The target was an OmpA family protein from a Nitrospinota bacterium.

Target sequence: MTVAGNNIIKQVFELLHQFNYDVKIEGHTDNAPIRTERFPSNWELSAARAAEVARELVEAGFPPTQLSIEGFAQYRPKVPNDSPQARATNRRIEIVYQRGSVRKHMVDVLRRNNR

Starting nanobody, numbered sequentially along the chain: EVQLLESGGGLVQAGDSLRLSCAASGRTFSLPAVGWFRQAPGKEREFVAAISLIAGRTYYADSVKGRFTISRDNAKNTVYLQMNSLKPEDTAIYYCAAMGAFTVEEVFLAGTYDYWGQGTQVTVSS

In silico complex, binder last:
Amino acid sequence: MTVAGNNIIKQVFELLHQFNYDVKIEGHTDNAPIRTERFPSNWELSAARAAEVARELVEAGFPPTQLSIEGFAQYRPKVPNDSPQARATNRRIEIVYQRGSVRKHMVDVLRRNNR
Amino acid sequence: EVQLLESGGGLVQAGDSLRLSCAASGRTFSLPAVGWFRQAPGKEREFVAAISLIAGRTYYADSVKGRFTISRDNAKNTVYLQMNSLKPEDTAIYYCAAMGAFTVEEVFLAGTYDYWGQGTQVTVSS
Repeated sequence: MTVAGNNIIKQVFELLHQFNYDVKIEGHTDNAPIRTERFPSNWELSAARAAEVARELVEAGFPPTQLSIEGFAQYRPKVPNDSPQARATNRRIEIVYQRGSVRKHMVDVLRRNNR
Repeated sequence: EVQLLESGGGLVQAGDSLRLSCAASGRTFSLPAVGWFRQAPGKEREFVAAISLIAGRTYYADSVKGRFTISRDNAKNTVYLQMNSLKPEDTAIYYCAAMGAFTVEEVFLAGTYDYWGQGTQVTVSS
């Protein structure tokens, strides 16, 4: 209620309210290696970036039961990491909308593969 | 390509107000955070304020809390820094910066911002 005017939040709420989609927040890095106490690899960094967005969405009132996060490290680049501009493009958050039923199909696939 | 252009700097007296603007162009809809940094002569660049473009959460350096306000006009793709009760120690070149992804800790660190403007001078005389 108190948070207004954010284009990302407004767009997400309008679509989800209208269509009851789940929202997946994807974090990405460039290919530069990282190893810090807080982030031993780009896996941790990308997940933390996605988690920050999820926390802001929940603070703004988005239902947490319809959110999930994924970190992809450097392995899903949007463009090849061959210039500083390309690496900046790859350091990003993507927001993916999905219907609730999609989650059930992925669980079924994982059960088959673990047999 | 993201481009950032600061404006609104100038020479003012202590106690006055200024509003700085950061106009963004290019692929700006994917930029979740915009910040302001400043650099006084002979000093390192320091964090001033930032705004999350996701939920509008704001962040301020302790030295400016209560005097400066960061805000956004989504229709104009512009971020503002309203600076009230200016002091001579606020004299600096003010830079707008943007980043494509962040954690809260990264918001405060100049080295994590990917795009920078050219800066606008603010001079506060006593």

All structures and effects on binding were computed with a model, and none was measured.

Step 1, I54R/G56L/F102W, was predicted to be strongly deleterious. In the starting binder, Ile54 of CDR2 lay against target Ile9, Val53, Glu56 and Leu57, while Phe102 of CDR3 rested on target Glu52. Binder Gly56 had no consistent partner. The variant could not be placed reliably on the target. Putting a charged arginine into a largely hydrophobic patch was a plausible cause, although the other substitutions also added bulk. The starting design remained the baseline.

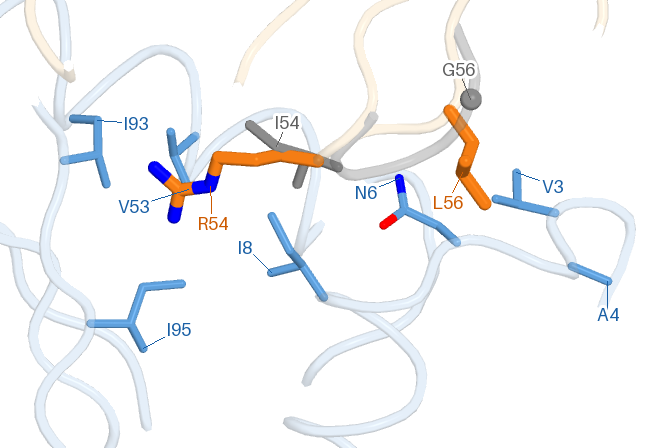
I54R and G56L laid onto the earlier pose near target Ile8, Val53 and Ile93, with old side chains gray, new ones orange and target residues blue. Throughout, dashed lines are the polar contacts of just the one model drawn; the text goes by what most predictions agree on, which may be fewer bonds.

Step 2, S52T/F102Y, had a positive predicted effect. Binder Thr52 kept the hydrogen bond that serine had made to target Glu56 and, with its extra methyl group, also packed against that residue. Binder Tyr102 preserved the ring's contact with target Glu52 and added a hydrogen bond to Glu56, whose carboxylate suits a hydroxyl donor. Either substitution could have supplied the gain, and both entered the baseline.

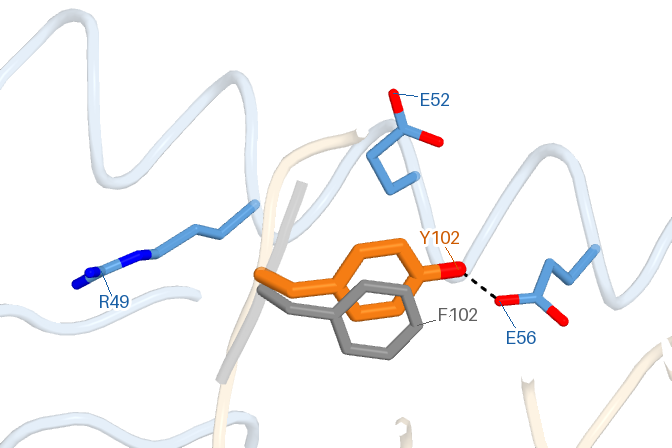
F102Y beside target Arg49, Glu52 and Glu56.

For step 3, F29W/R57F, the predicted effect was strongly negative. Binder Phe29 in CDR1 had only grazed target Asn6 and Ile8, but Arg57 in CDR2 had formed salt bridges with target Glu52 and Glu59, despite the nearby positive charge of target Arg55. The variant had no dependable pose and was discarded. Phenylalanine cannot pair with carboxylates, which suggested an explanation, though the larger tryptophan may also have interfered.

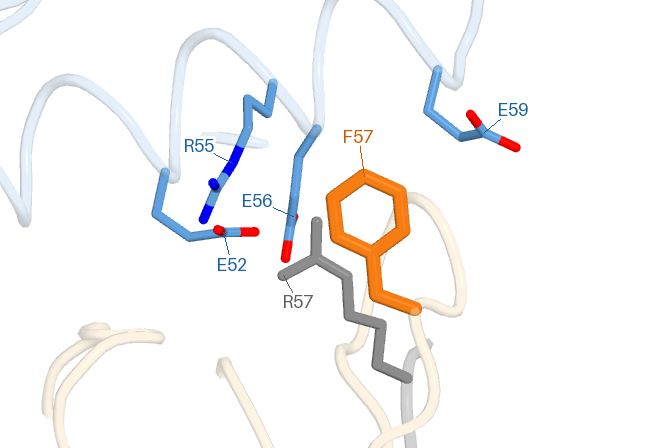
R57F with target Glu52, Arg55, Glu56 and Glu59.

Step 4, S30T/P32L/G111D, was predicted to be beneficial. None of the original residues had been in steady contact with the target. Afterwards the pose shifted, and binder Leu32 in CDR1 packed against target Ile93, while binder Thr30 and Asp111 still lacked regular partners. The meeting of aliphatic side chains was the most visible reason for the gain, but P32L was not tested alone. All three substitutions were carried forward.

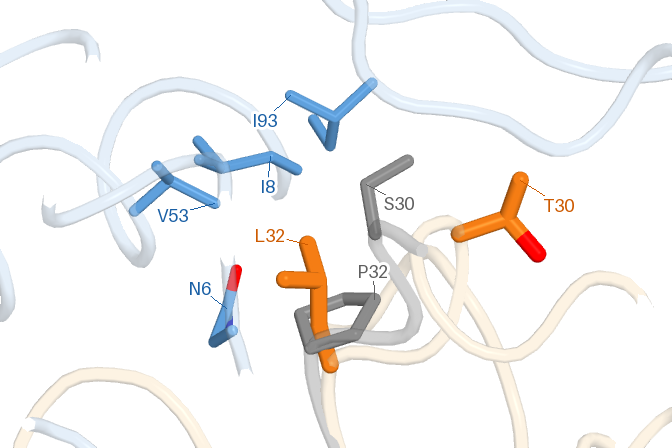
P32L and S30T near target Asn6, Ile8, Val53 and Ile93.

In step 5, L53P/Y102H was predicted to be strongly deleterious. Binder His102 still lay against target Glu52 but lacked tyrosine's hydrogen bond to Glu56. Binder residue 53 made only glancing contacts before and after, though proline may have constrained CDR2. As the pose moved, binder Leu32 left target Ile93 and binder Arg57 lost its salt bridge to target Glu52. A new backbone hydrogen bond from binder Ile54 to target Glu56 apparently did not compensate, and the baseline was unchanged.

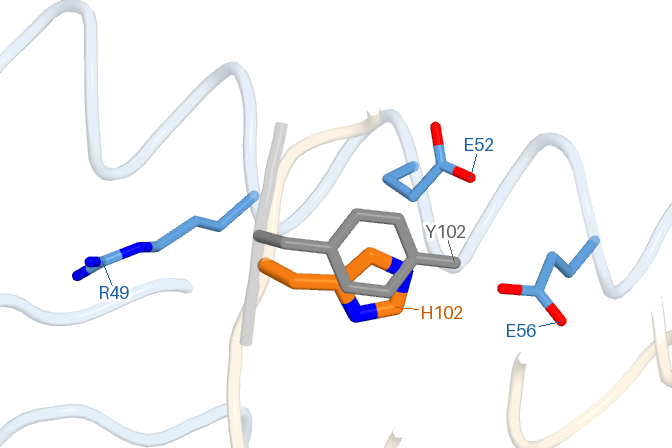
Y102H beside target Arg49, Glu52 and Glu56.

Step 6, A33V, gave a positive predicted effect and joined the baseline. Neither alanine nor valine at this CDR1 position touched the target consistently, so the contacts did not explain the result. A larger, branched side chain might have steadied the loop from within the binder.

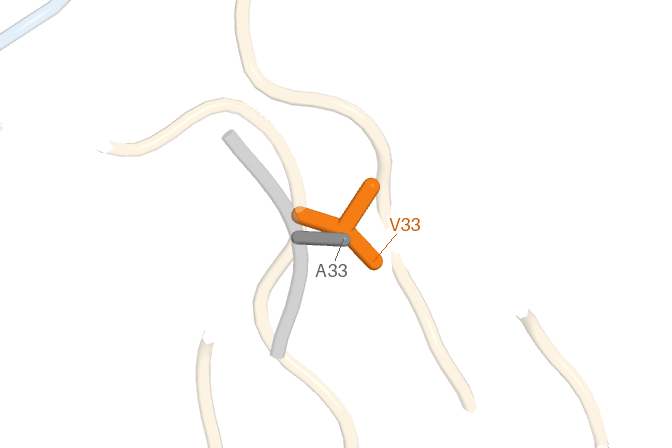
A33V, with no target residue close enough to be drawn.

The predicted effect of step 7, F29D/L53V, was negative. Binder residue 29 went from brushing target Ile8 to packing against target Thr2. Binder Leu53 had by then acquired a backbone hydrogen bond to target Asn6, whereas Val53 only skimmed target Ala4, Gly5, Asn6 and Glu56. The cost may have come from losing that bond or from exchanging an aromatic ring for a small acid. Neither substitution was kept.

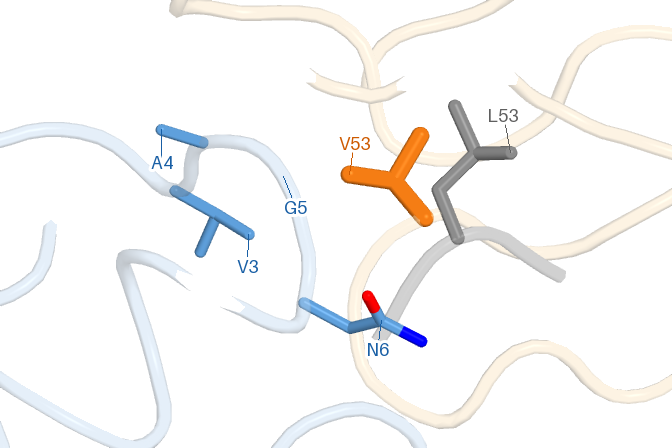
L53V near target Val3, Ala4, Gly5 and Asn6.

Step 8, T28S/L31M, was predicted to be beneficial. Binder Thr28 had made only faint contact with target Ala4 and Gly5, and binder Leu31 had no stable partner. Now Ser28 formed a hydrogen bond to target Asn7, and the Met31 backbone formed one to target Asn6. Their neighbors engaged as well: binder Phe29 gained packing with target Asn6 and a backbone-to-backbone hydrogen bond with Asn7, and binder Thr30 settled against target Ile8. This suggested that CDR1 as a whole fitted better along the target chain. The pair was retained, with their separate contributions unknown.

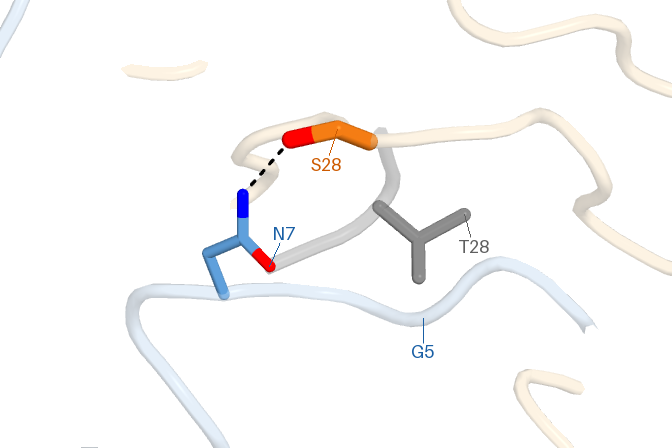
T28S near target Gly5 and Asn7, with the old binder laid onto the new pose.

Step 9, S28Y/I54L, had a negative predicted effect. Binder Tyr28 lost serine's hydrogen bond to target Asn7, and binder Phe29 lost its hold on target Gly5, Asn6 and Asn7. Binder Leu54 kept the backbone hydrogen bond and packing with target Glu56, but traded target Val12 and Leu57 for Ile9 and a backbone bond with Ala4. Tyrosine may have been too large for the close approach of CDR1, or leucine's different branching may have fitted less well. The baseline stood.

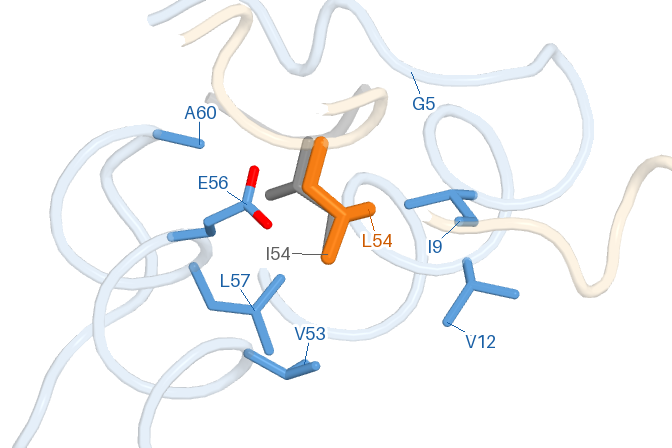
I54L among target Ile9, Val12, Val53, Glu56 and Leu57.

In step 10, G26S/L53I/A55D was predicted to be strongly deleterious and was dropped. Binder Gly26 had lightly touched target Ala4 and Gly5, and binder Leu53 had packed against target Ile9. Binder Ala55 had sat against target Glu56 and Glu59, with a backbone hydrogen bond to Glu56. No reliable pose emerged for the variant. Repulsion between the new aspartate and those glutamates was a reasonable inference, though the other substitutions could have altered the loops.

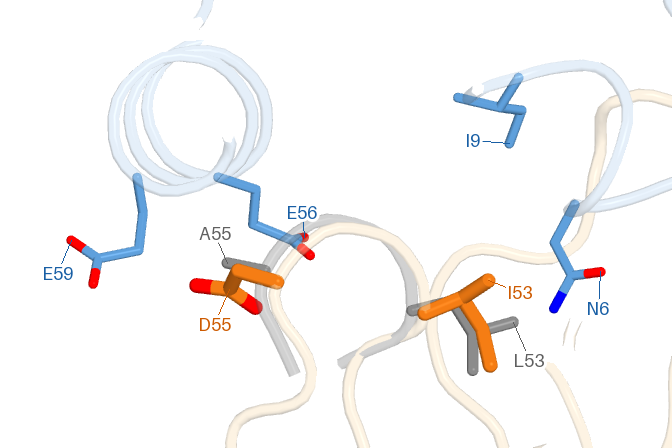
A55D and L53I with target Asn6, Ile9, Glu56 and Glu59.

Step 11, R27S, was predicted to be deleterious. Binder Arg27 had merely brushed target Ala4 and Gly5, and serine made no lasting contact. The larger changes were next door, where binder Ser28 lost its hydrogen bond to target Asn7 and binder Phe29 no longer packed against target Gly5 and Asn6. Arginine, which stayed in the baseline, may therefore have helped to position CDR1 while contributing little contact itself.

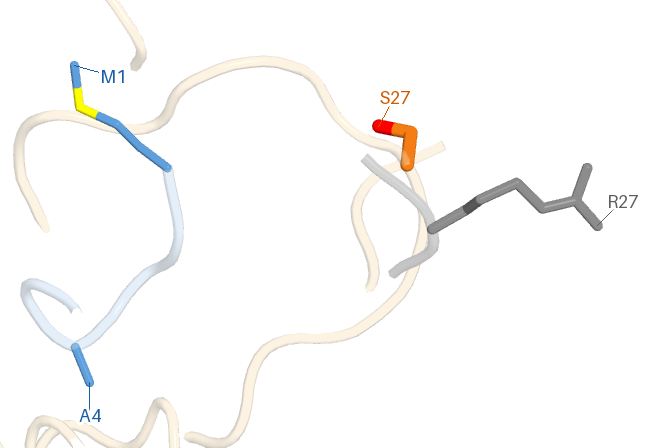
R27S near target Met1 and Ala4.

For step 12, I54N, the predicted effect was strongly negative. Binder Ile54 had packed against target Val12, Glu56 and Leu57 and made a backbone hydrogen bond to Glu56. Asparagine packed only against target Ile9, and binder Ser28 and Phe29 also lost contacts. Because this substitution came alone, it showed that position 54 mattered. A polar amide probably suited the hydrophobic patch poorly, which also fitted the result with arginine in step 1. Isoleucine was kept.

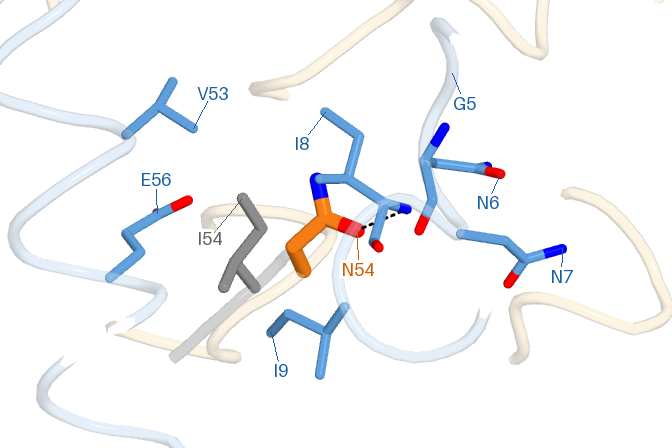
I54N with target Asn6, Ile8, Ile9, Val53 and Glu56.

Step 13, G56R/R57K, was predicted to be strongly deleterious. Binder Lys57 kept the salt bridge to target Glu59 but not the one to Glu52, perhaps because its amine could not span acids as arginine's broad guanidinium group had. Binder residue 56 exchanged a marginal contact with target Glu56 for one with Asn6, and gave up glycine's backbone freedom. Contacts made by binder Ser28 and Phe29 were lost too. Either substitution could have been responsible, and both were rejected.

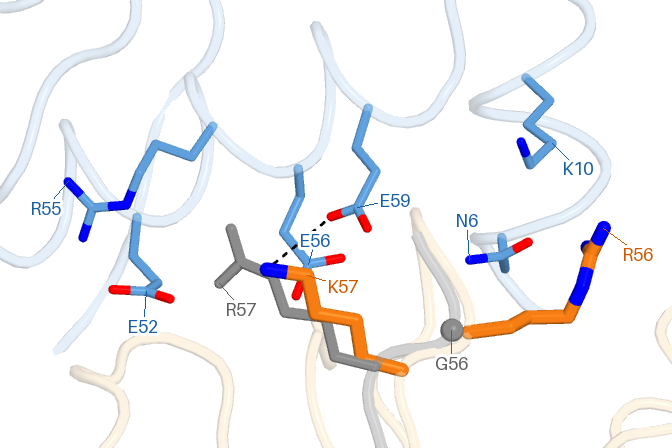
R57K and G56R near target Asn6, Glu52, Arg55, Glu56 and Glu59.

Step 14, Y102Q/V104K, had a strongly negative predicted effect. Binder Gln102 stayed against target Glu52 but, like histidine earlier, made no hydrogen bond to Glu56. Binder Val104 had scarcely reached target Glu52; lysine packed against it but brought a positive charge close to target Arg55. The pose shifted and CDR1 contacts fell away. The missing bond and the charge repulsion were both plausible causes, and the baseline was left as it was.

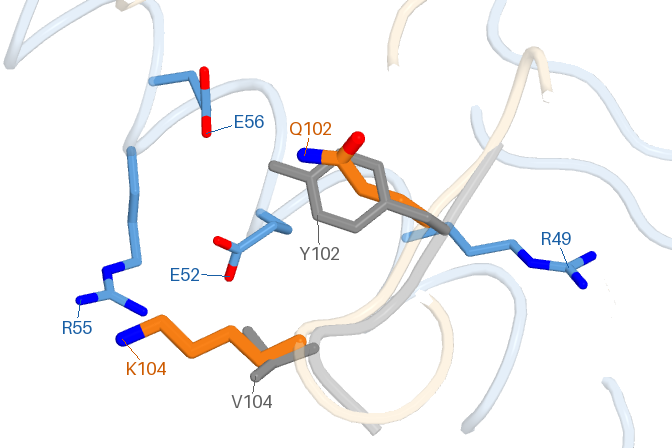
Y102Q and V104K with target Arg49, Glu52, Arg55 and Glu56.

In step 15, A101T was predicted to be deleterious. Threonine at this CDR3 position packed against target Arg49 and Arg92 just as alanine had, and binder Tyr102 even gained packing with target Glu56. The contacts thus did not account for the outcome. The site may have been tight for a branched, polar side chain, and alanine remained.

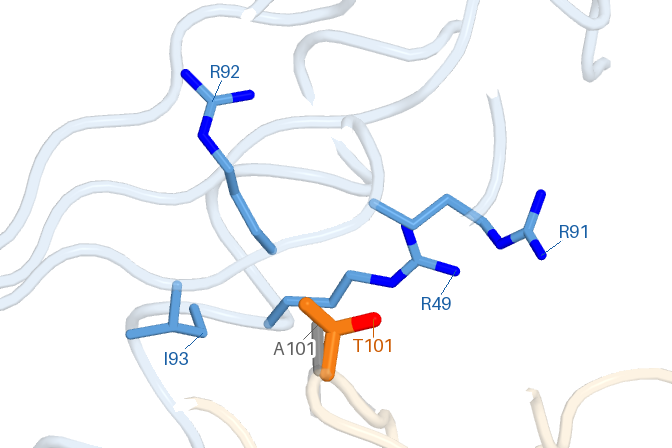
A101T beside target Arg49, Arg91, Arg92 and Ile93.

The predicted effect of step 16, F29Y/A55I, was negative. Binder Ile55 preserved alanine's interactions with target Glu56 and Glu59 and also reached Ala60. Binder Tyr29, however, only grazed target Asn6 and Ile9, where phenylalanine had engaged Gly5, Asn6 and Asn7. In the shifted pose, binder Ser28 lost its bond to target Asn7, binder Thr30 and Leu32 left target Ile8, and binder Arg27 approached the like-charged target Lys78. Added bulk at either position may have displaced CDR1, and the pair was not adopted.

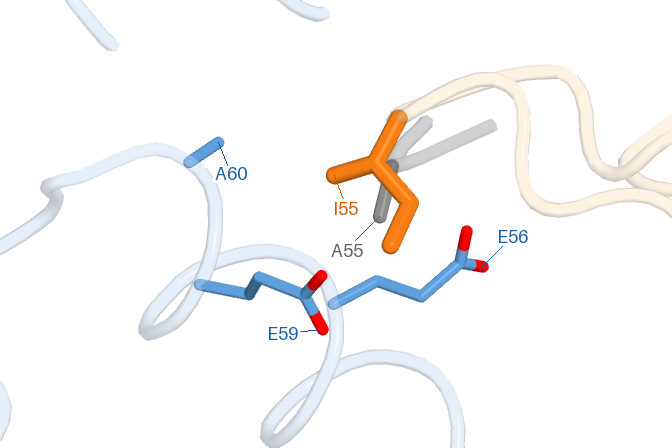
A55I near target Glu56, Glu59 and Ala60.

The best design was the baseline reached in step 8, which carried T28S/S30T/L31M/P32L/A33V/S52T/F102Y/G111D. It was predicted to be far better than the starting nanobody, and its interface was modelled with confidence.

Final sequence: EVQLLESGGGLVQAGDSLRLSCAASGRSFTMLVVGWFRQAPGKEREFVAAITLIAGRTYYADSVKGRFTISRDNAKNTVYLQMNSLKPEDTAIYYCAAMGAYTVEEVFLADTYDYWGQGTQVTVSS

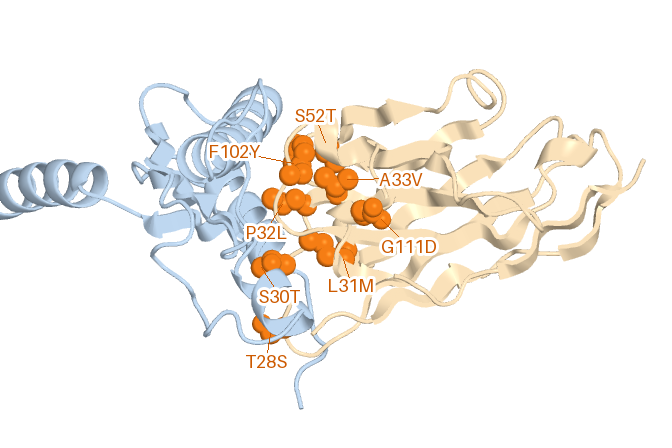
The whole final complex, with the target pale blue, the binder pale orange and side chains that differ from the start as orange spheres.

Overall, the predictions favored a binder that met the target's acidic helix face with hydrogen bond donors and a well-placed positive charge. Target Glu56 was central, bonding with binder Thr52, Tyr102 and the backbone of Ile54 and Ala55, while binder Arg57 bridged target Glu52 and Glu59. The adjacent hydrophobic surface was best served by aliphatic side chains: binder Ile54 against target Val12 and Leu57, Leu53 against target Ile9, and Leu32 against target Ile8 and Ile93.

In CDR1, the favored arrangement placed a small Ser28, followed by Phe29, Thr30 and the Met31 backbone, along target Gly5 to Ile8, with binder Arg27 and Val33 apparently helping indirectly. In CDR3, a small Ala101 was preferred to threonine. Binder Glu105, Glu106 and Asp114 paired with target Arg38, Arg49 and Arg91, respectively, although these acids were never varied.

The predictions most clearly disfavored a polar residue at binder position 54. On the less certain evidence of combined substitutions, they also argued against replacing binder Phe29, Gly56, Arg57 or Tyr102, and against bulk at position 28, an acid at 55 or a positive charge at 104.